# Swaps in a minibinder against an Elizabethkingia DUF3127 protein

The target is a DUF3127 domain-containing protein from Elizabethkingia.

Target sequence: MELTGIIKKINPTQTFQSGFTKRELIILTTEQYPQPISIDFFKEKGELLDSLNEGDQVKVGININGREWQAPDGQVRYFNSIVGWRIEKTNESNYQQDTFKPPLQDTKDDLFGDDSEGLPF

Starting binder sequence: SEEEIEELIEMVEAVLEMLEKLKKTAGPAMAKAISELIKENEELKKEIKKGGKKGKRSPEEYMTLLATNLNIAEEIAKLQS

Backbone model:
């Protein structure tokens, strides 16, 4: 499944004694109410984040995992894990969303009018 | 595959590394709950090592369990930090 959002934070790689590594990505979803979503990239998948920066718009391929666990208070709690396996910058894809061209600015590029000396007719 | 088993072993050992550290600073009730998680992950590690010849679960099933166990350990760490 996929999530689309804007990168809020890219945390440094965490390395464990066993050689396992993980890297946390925080994105803000671009839906009606932006939400901070934490996504983990394991092992070599953390390298996918090396070319990305805060503020980049991305599509992230994810797997969602979950389990229940009984806490010390005797209550059953639910834990989720969101694991990223693919990420790509959407403003560098083969097509772009219109979101970064404000209407006031981009009409000049869409409308040919830089030789707009056509008034005398 | 054998590479998948090696990656799973590295991951379960990372989970155990976190849980052992958390246990040292936990109060009695949490330390008991962490000890039960440690036992669970030690059993998973044994299963994964045997699973080089097709164990109890698929590599994907182990990955799912370990990913959520890692997140549980991280959530506990946030409570104790």
């Amino acid at each position: 499944m996929e999530l689309t959002g804007i990168i809020k934070k890219i945390n440094p790689t965490q390395t464990f004694q066993s050689g396992f590594t993980k890297r946390e990505l925080i994105i803000l979803t671009t839906e009606q109410y932006p939400q901070p979503i934490s996504i983990d990239f394991f092992k070599e998948k953390g390298e996918l984040l090396d070319s990305l920066n805060e503020g980049d718009q991305v599509k992230v391929g994810i797997n969602i995992n979950g389990r229940e666990w009984q806490a010390p208070d005797g209550q059953v709690r639910y834990f989720n894990s969101i694991v990223g396996w693919r990420i790509e910058k959407t403003n560098e894809s083969n097509y772009q969303q219109d979101t970064f061209k404000p209407p006031l600015q981009d009409t000049k590029d869409d409308l040919f009018g830089d030789d707009s000396e056509g008034l005398p007719f | 595959s054998e590479e998948e088993i090696e990656e799973l072993i590295e991951m379960v050992e990372a989970v155990l590394e976190m849980l052992e550290k958390l246990k040292k600073t936990a109060g009695p009730a949490m330390a008991k709950a962490i000890s039960e998680l440690i036992k669970e992950n030690e059993e998973l590690k044994k299963e994964i090592k045997k699973g080089g010849k097709k164990g109890k679960r698929s590599p994907e099933e182990y990955m799912t369990l370990l990913a959520t166990n890692l997140n549980i350990a991280e959530e506990i760490a946030k409570l104790q930090s």

All structures are computed, and each effect reflects how a model rates the predicted interface, not a measurement.

## 1. E17N and T64A

Together, E17N and T64A leave predicted binding about the same. In the binder's first helix, Glu17 rests against target Phe16 and Gln17 and hydrogen bonds to the Gln17 backbone, whereas the shorter Asn17 only grazes that loop. In the third helix, Ala64 keeps threonine's contact with target Asn65 but cannot make its hydrogen bond. The starting design remains the reference, the best design so far, from which each candidate is made and against which it is judged.

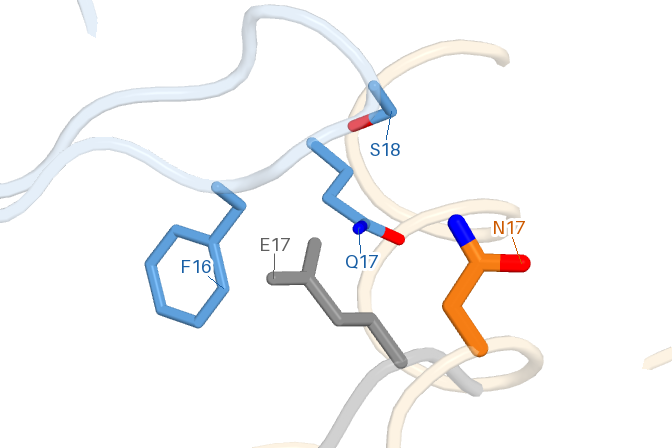
E17N beside target Phe16, Gln17 and Ser18, with the old side chain gray, the new one orange and target residues blue. Only one of the repeated predictions is pictured each time, with dashes for its possible hydrogen bonds; the discussion ignores those that don't recur across predictions.

## 2. E40D

E40D is predicted to weaken binding. Glu40, in the binder's second helix, forms a salt bridge with target Arg67, and Asp40 forms one too. Charge alone therefore seems insufficient: aspartate is one methylene shorter and may meet the arginine with poorer geometry. Glu40 stays.

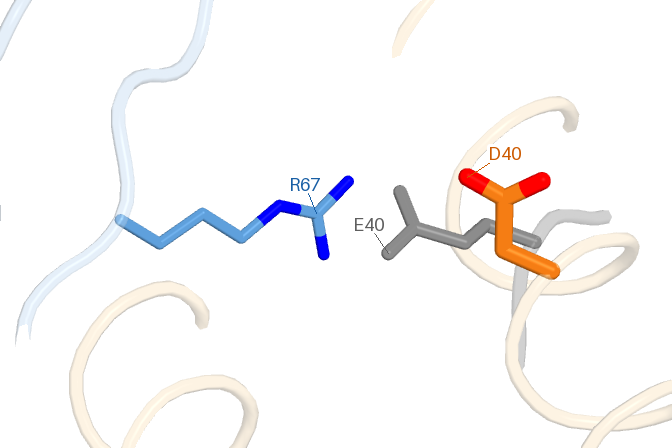
E40D next to target Arg67.

## 3. A67Y and I72Q

This candidate combines A67Y and I72Q in the third helix, and predicted binding weakens sharply. Binder Ala67 sits against target Phe42, and the much larger tyrosine also reaches Val83. Binder Ile72 lies against target Arg67, Trp69 and Phe79, while glutamine adds a hydrogen bond to Arg67 but loses Trp69. Crowding at position 67 and lost hydrophobic contact at 72 are both plausible causes. Neither swap is kept.

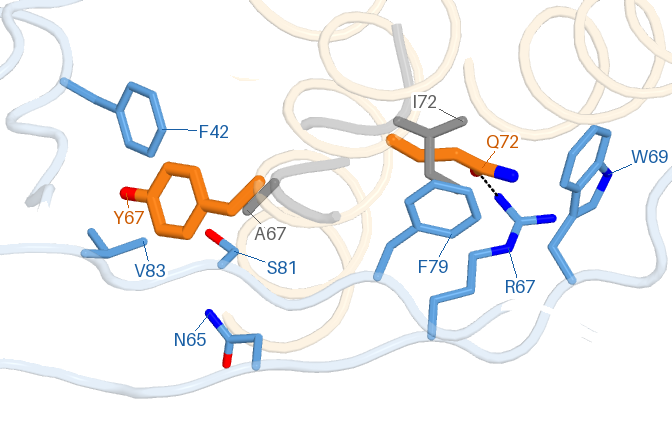
A67Y and I72Q among target Phe42, Asn65, Arg67, Trp69, Phe79, Ser81 and Val83.

## 4. E17V

With E17V, predicted binding hardly moves. Valine still touches target Gln17, but gives up glutamate's hydrogen bond to that residue's backbone and its contact with target Phe16. As in candidate 1, these interactions appear dispensable, although new contacts from binder Thr64 to target Asn63, Ser81 and Val83 could offset their loss. The reference is unchanged.

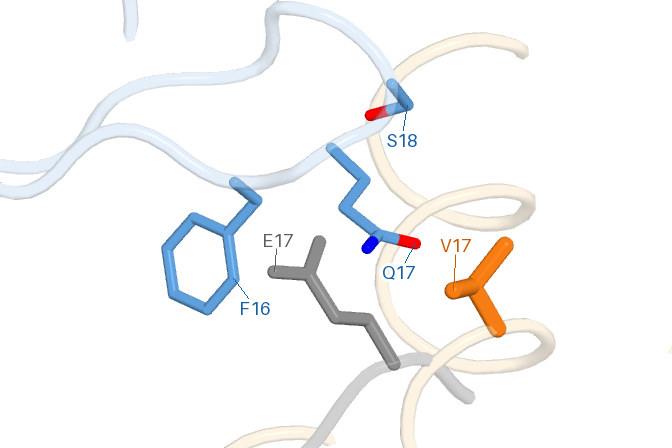
E17V with target Phe16, Gln17 and Ser18.

## 5. M18Y and I72F

The pair M18Y and I72F is predicted to weaken binding greatly. Met18 in the first helix touches target Phe16, but Tyr18 finds no lasting partner on the target. Binder Phe72 retains isoleucine's neighbours, target Arg67, Trp69 and Phe79, though a flat ring may fit them less well than a branched chain. Either swap could be responsible, and both are dropped.

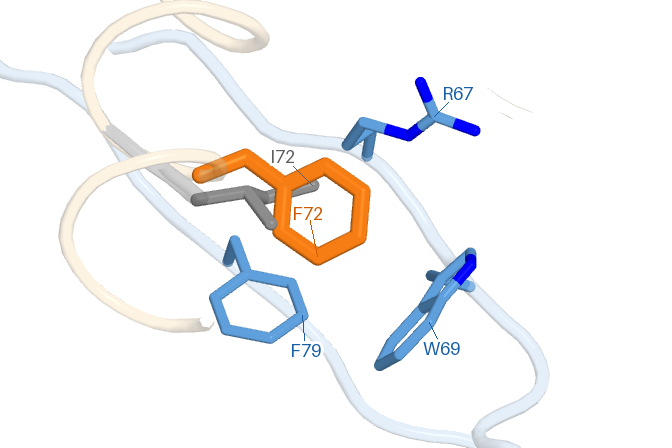
I72F against target Arg67, Trp69 and Phe79.

## 6. L37V

L37V brings a large drop in predicted binding. Both leucine and valine at this second-helix position contact target Trp69, but valine is shorter and less favourable in a helix, so it may cover the indole poorly or disturb the helix. Distant contacts also shift, with binder Glu10 no longer resting on target Ser18 and binder Thr68 leaving target Asn65. This suggests a change in how the whole binder sits. Leu37 is retained.

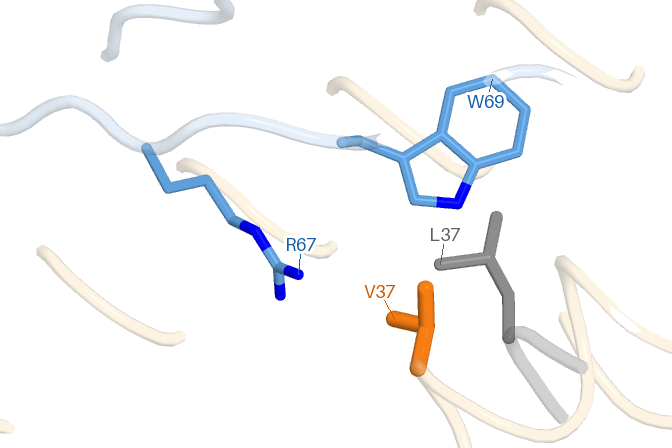
L37V near target Arg67 and Trp69.

## 7. E75K

The charge reversal E75K has no appreciable effect on predicted binding. Glutamate and lysine at this third-helix position both lie against target Phe79. The contact probably uses the methylene groups they share, which would explain why the terminal charge matters little. The reference keeps Glu75.

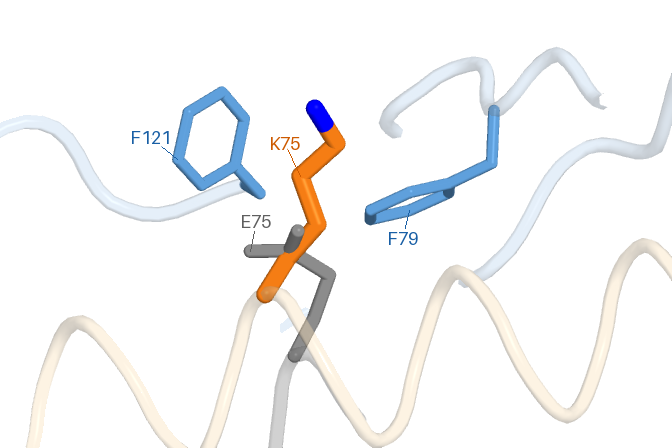
E75K with target Phe79 and Phe121.

## 8. E40W and L70F

E40W and L70F together are predicted to weaken binding. Binder Trp40 lies against target Arg67 but cannot form the salt bridge. In the third helix, Leu70 contacts target Lys22 and Phe42, while Phe70 keeps Lys22 and trades Phe42 for Phe16 and Phe20. A cost from losing Glu40 would agree with candidate 2, but the effect of Phe70 cannot be separated. Neither is carried forward.

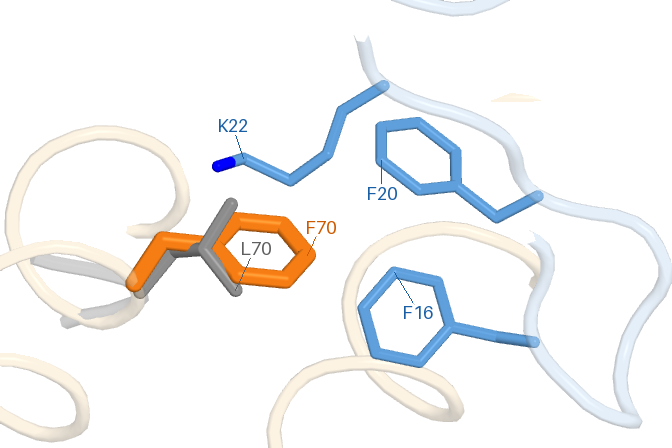
L70F among target Phe16, Phe20 and Lys22, with the old binder laid onto the new pose.

## 9. E10N and N69W

When E10N is paired with N69W, modelled binding weakens. In the first helix, Asn10 keeps glutamate's interactions with target Ser18 but loses the contact with Phe20 and the salt bridge to Lys43. In the third helix, binder Asn69 hydrogen bonds to target Arg67, while its tryptophan replacement merely rests there. Each swap removes a polar partner from a positive target residue, so either may contribute. The reference stands.

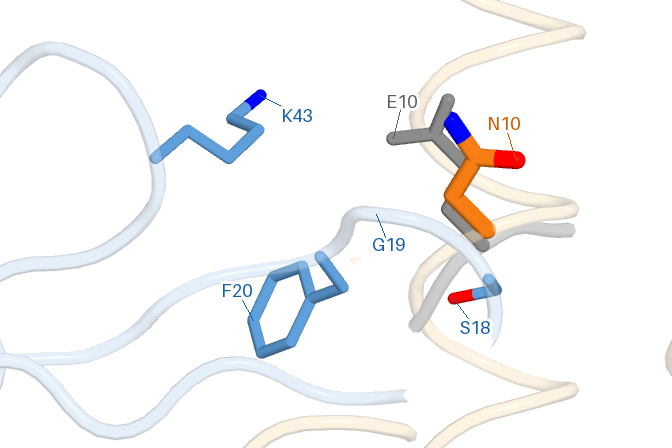
E10N beside target Ser18, Gly19, Phe20 and Lys43.

## 10. T64A

On its own, T64A is predicted to strengthen binding. Alanine stays against target Asn65 and loses threonine's hydrogen bond, so the contacts alone do not explain the gain. A smaller, helix-favouring residue may let the third helix settle more comfortably on the target's strands. The same swap gives no net gain in candidate 1, suggesting that E17N masks it there. This candidate becomes the reference.

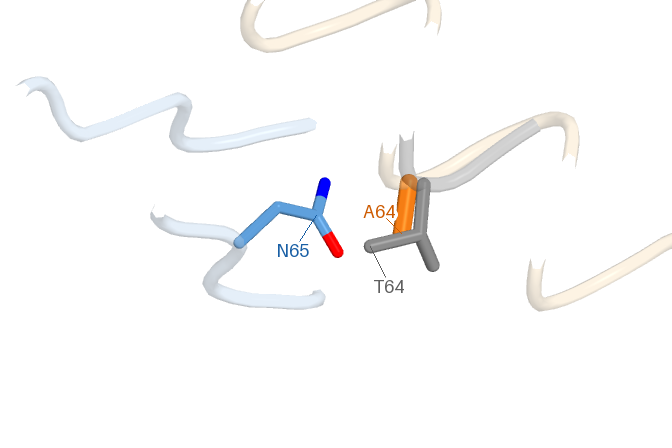
T64A next to target Asn65.

## 11. E13Y and E40D

Adding E13Y and E40D to the new reference weakens predicted binding. Position 13 in the first helix only brushes target Ser18, whether it holds glutamate or tyrosine. Binder Asp40 again preserves the salt bridge with target Arg67. Since E40D alone is unfavourable in candidate 2, the shortened acid is the likelier cause. Both swaps are discarded.

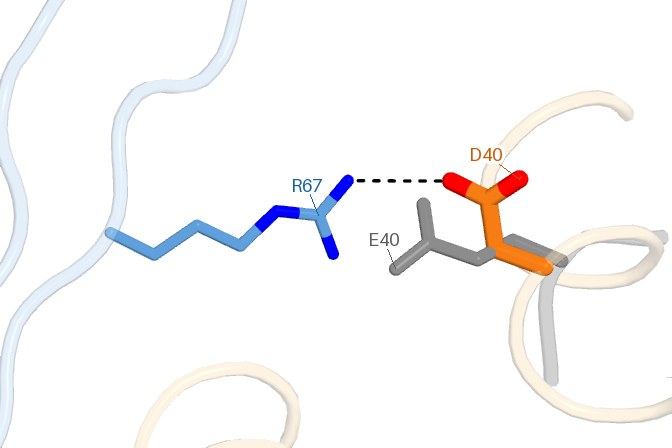
E40D facing target Arg67.

## 12. K53E

K53E leaves predicted binding essentially level. The residue lies in a binder loop, and neither lysine nor glutamate makes a persistent contact with the target. A charge reversal this far from the interface appears to matter little, and the reference keeps Lys53.

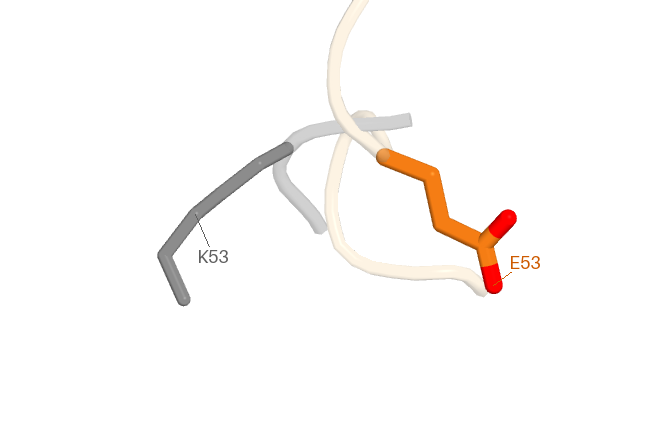
K53E, with no target residue close enough to be drawn.

## 13. A14M and L65M

A14M and L65M are jointly predicted to strengthen binding. In the first helix, Met14 keeps alanine's contacts with target Phe16 and Phe20 and extends to Ser18. In the third helix, Met65 reaches target Asn65, where Leu65 has no stable target contact. Flexible methionine chains can adapt to aromatic faces and shallow surfaces, which may explain the gain, though neither swap is tested alone.

Elsewhere, binder Glu7, Met30 and Glu60 gain contacts with target Lys43, Trp69 and Trp85, respectively. Binder Glu10 and Glu17 lose their hydrogen bonds to the target loop at Gln17 and Ser18. Both methionines join Ala64 in the reference.

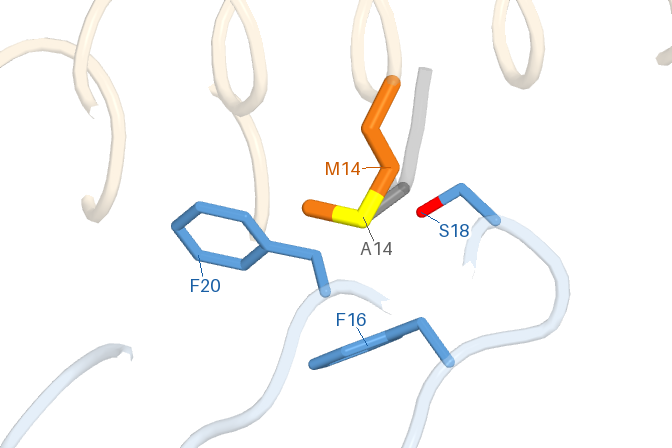
A14M against target Phe16, Ser18 and Phe20.

## 14. E60Q and N71F

With E60Q and N71F, both in the third helix, predicted binding falls steeply. Gln60 loses glutamate's contact with target Trp85. Binder Asn71 hydrogen bonds to the backbone of target Asn80, while phenylalanine touches Phe79 and Asn80 without being able to make that bond. Covering a backbone polar group while removing its partner could be costly, although this pair alone cannot assign the loss. The reference holds.

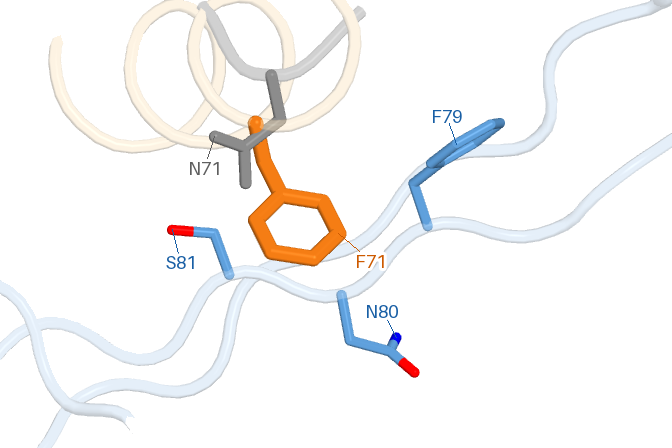
N71F beside target Phe79, Asn80 and Ser81.

## 15. E60Q and E61Q

E60Q combined with E61Q makes little difference to predicted binding. Here binder Gln60 maintains the contact with target Trp85, and position 61 only skims target Asn63 before and after the swap. These negative charges on the third helix appear unnecessary, but removing them offers no advantage, so both glutamates stay.

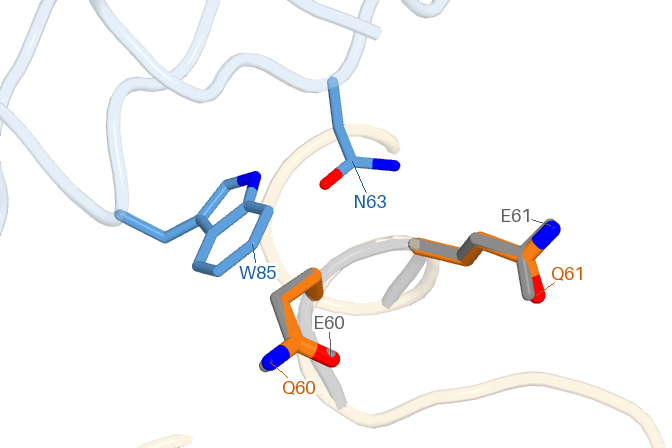
E60Q and E61Q near target Asn63 and Trp85.

## 16. E7D and N71F

The candidate carrying E7D and N71F is predicted to bind far more weakly. In the first helix, Asp7 adds a salt bridge to target Lys43 while remaining near the like charge of target Glu44. Binder Phe71 again replaces the hydrogen bond to the target Asn80 backbone with contacts to Phe79 and Asn80. This candidate shares N71F and a large loss with candidate 14, which points toward that swap. Neither change is adopted.

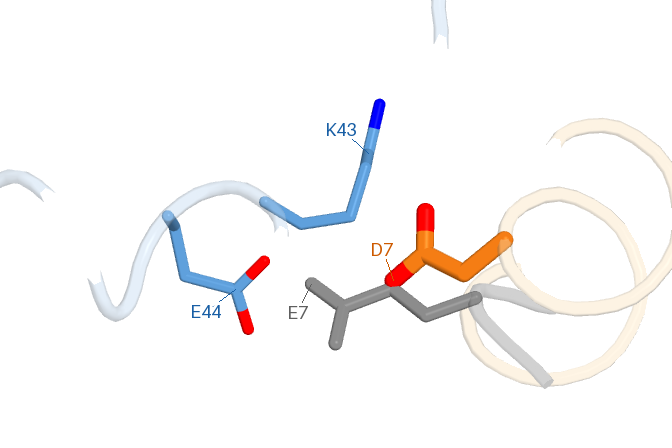
E7D with target Lys43 and Glu44.

## 17. A67R

A67R is predicted to weaken binding severely. Arginine keeps alanine's contact with target Phe42, reaches target Ser81 and Val83, and forms a salt bridge with target Asp40. However, it also approaches the positive target Lys22, and binder Asn69 loses its hydrogen bond to target Arg67. Together with the tyrosine in candidate 3, this suggests a tight site where extra contacts do not repay the bulk. Ala67 remains.

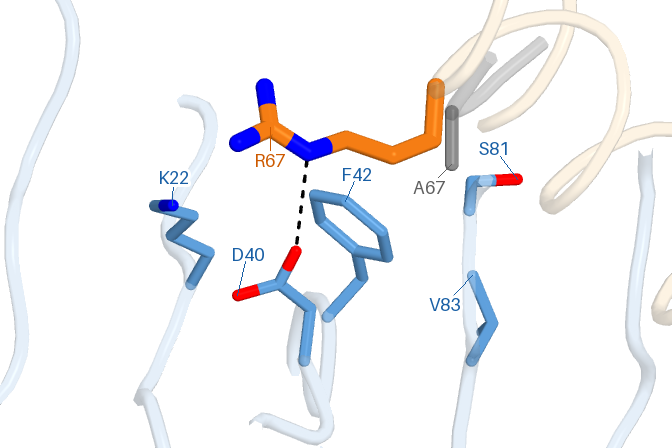
A67R among target Lys22, Asp40, Phe42, Ser81 and Val83.

## 18. E60Q

Taken alone, E60Q leaves predicted binding much as it is. Glutamine is close to glutamate in size and rests against target Trp85 just as the acid does. This identifies N71F as the likely source of the loss in candidate 14. The reference is not replaced.

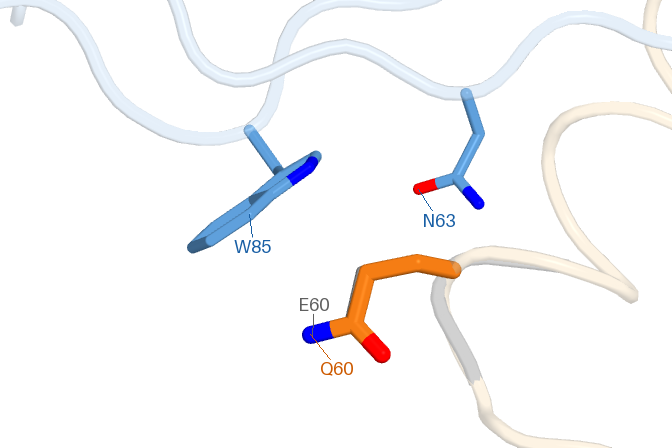
E60Q beside target Asn63 and Trp85.

## 19. E10Y and A64E

Introducing E10Y and A64E weakens predicted binding by a wide margin. Binder Tyr10 keeps the contact with target Phe20 and hydrogen bonds to the Ser18 backbone, but forfeits the salt bridge to Lys43. In the current reference, binder Ala64 touches target Asn63 and Val83, and its backbone hydrogen bonds to Ser81. Glu64 retains these, adding a hydrogen bond to target Asn63 and a contact with Asn65, while binder Met65 loses its own contact with that residue. The missing salt bridge or a bulky charge in a close-fitting site could each be responsible. Both swaps are dropped.

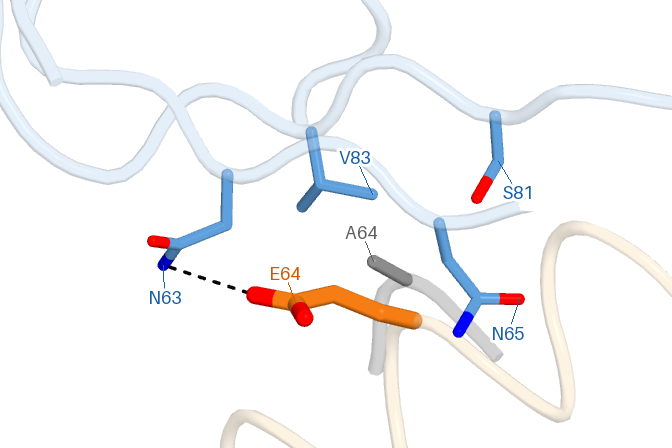
A64E among target Asn63, Asn65, Ser81 and Val83.

## The resulting design

The best design is candidate 13, which carries A14M, T64A and L65M. It is predicted to bind more strongly than the starting design, and its interface is modelled with confidence.

Final binder sequence: SEEEIEELIEMVEMVLEMLEKLKKTAGPAMAKAISELIKENEELKKEIKKGGKKGKRSPEEYMAMLATNLNIAEEIAKLQS

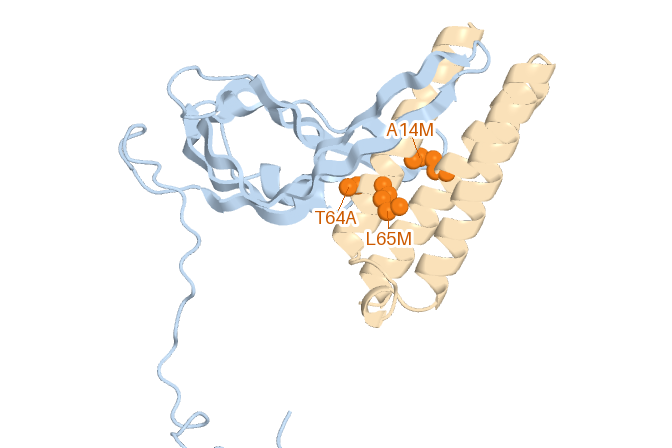
The final complex, with the target pale blue, the binder pale orange and side chains that differ from the start as orange spheres.

## What this target wants from a binder

The predictions favour well-fitted nonpolar side chains over two aromatic patches. Binder Met11, Met14, Met63, Ala67 and Leu70 cover target Phe16, Phe20 and Phe42, while binder Met30, Leu37, Ile72 and Ile76 gather around target Trp69, with Ile72 also reaching Phe79. Shape seems to matter, since even valine in place of Leu37 is very costly. The support for Ile72, and for methionines at 14 and 65, comes only from paired swaps.

Where the third helix meets the target's strands, the predictions favour alanine at binder positions 64 and 67. Candidates with larger residues there fare worse, even when they make additional hydrogen bonds or salt bridges.

The favoured polar residues are binder Asn71, which bonds to the target Asn80 backbone, and binder Glu40, which pairs with target Arg67. Paired swaps also suggest keeping binder Glu10 for target Lys43 and binder Asn69 for target Arg67. Binder positions 17, 53, 60, 61 and 75 tolerate the swaps tried, apart from a possible hidden cost of Asn17, but offer no gain. Above all, the predictions argue against bulk at 64 or 67, shorter side chains at 37 or 40, and an aromatic ring in place of Asn71.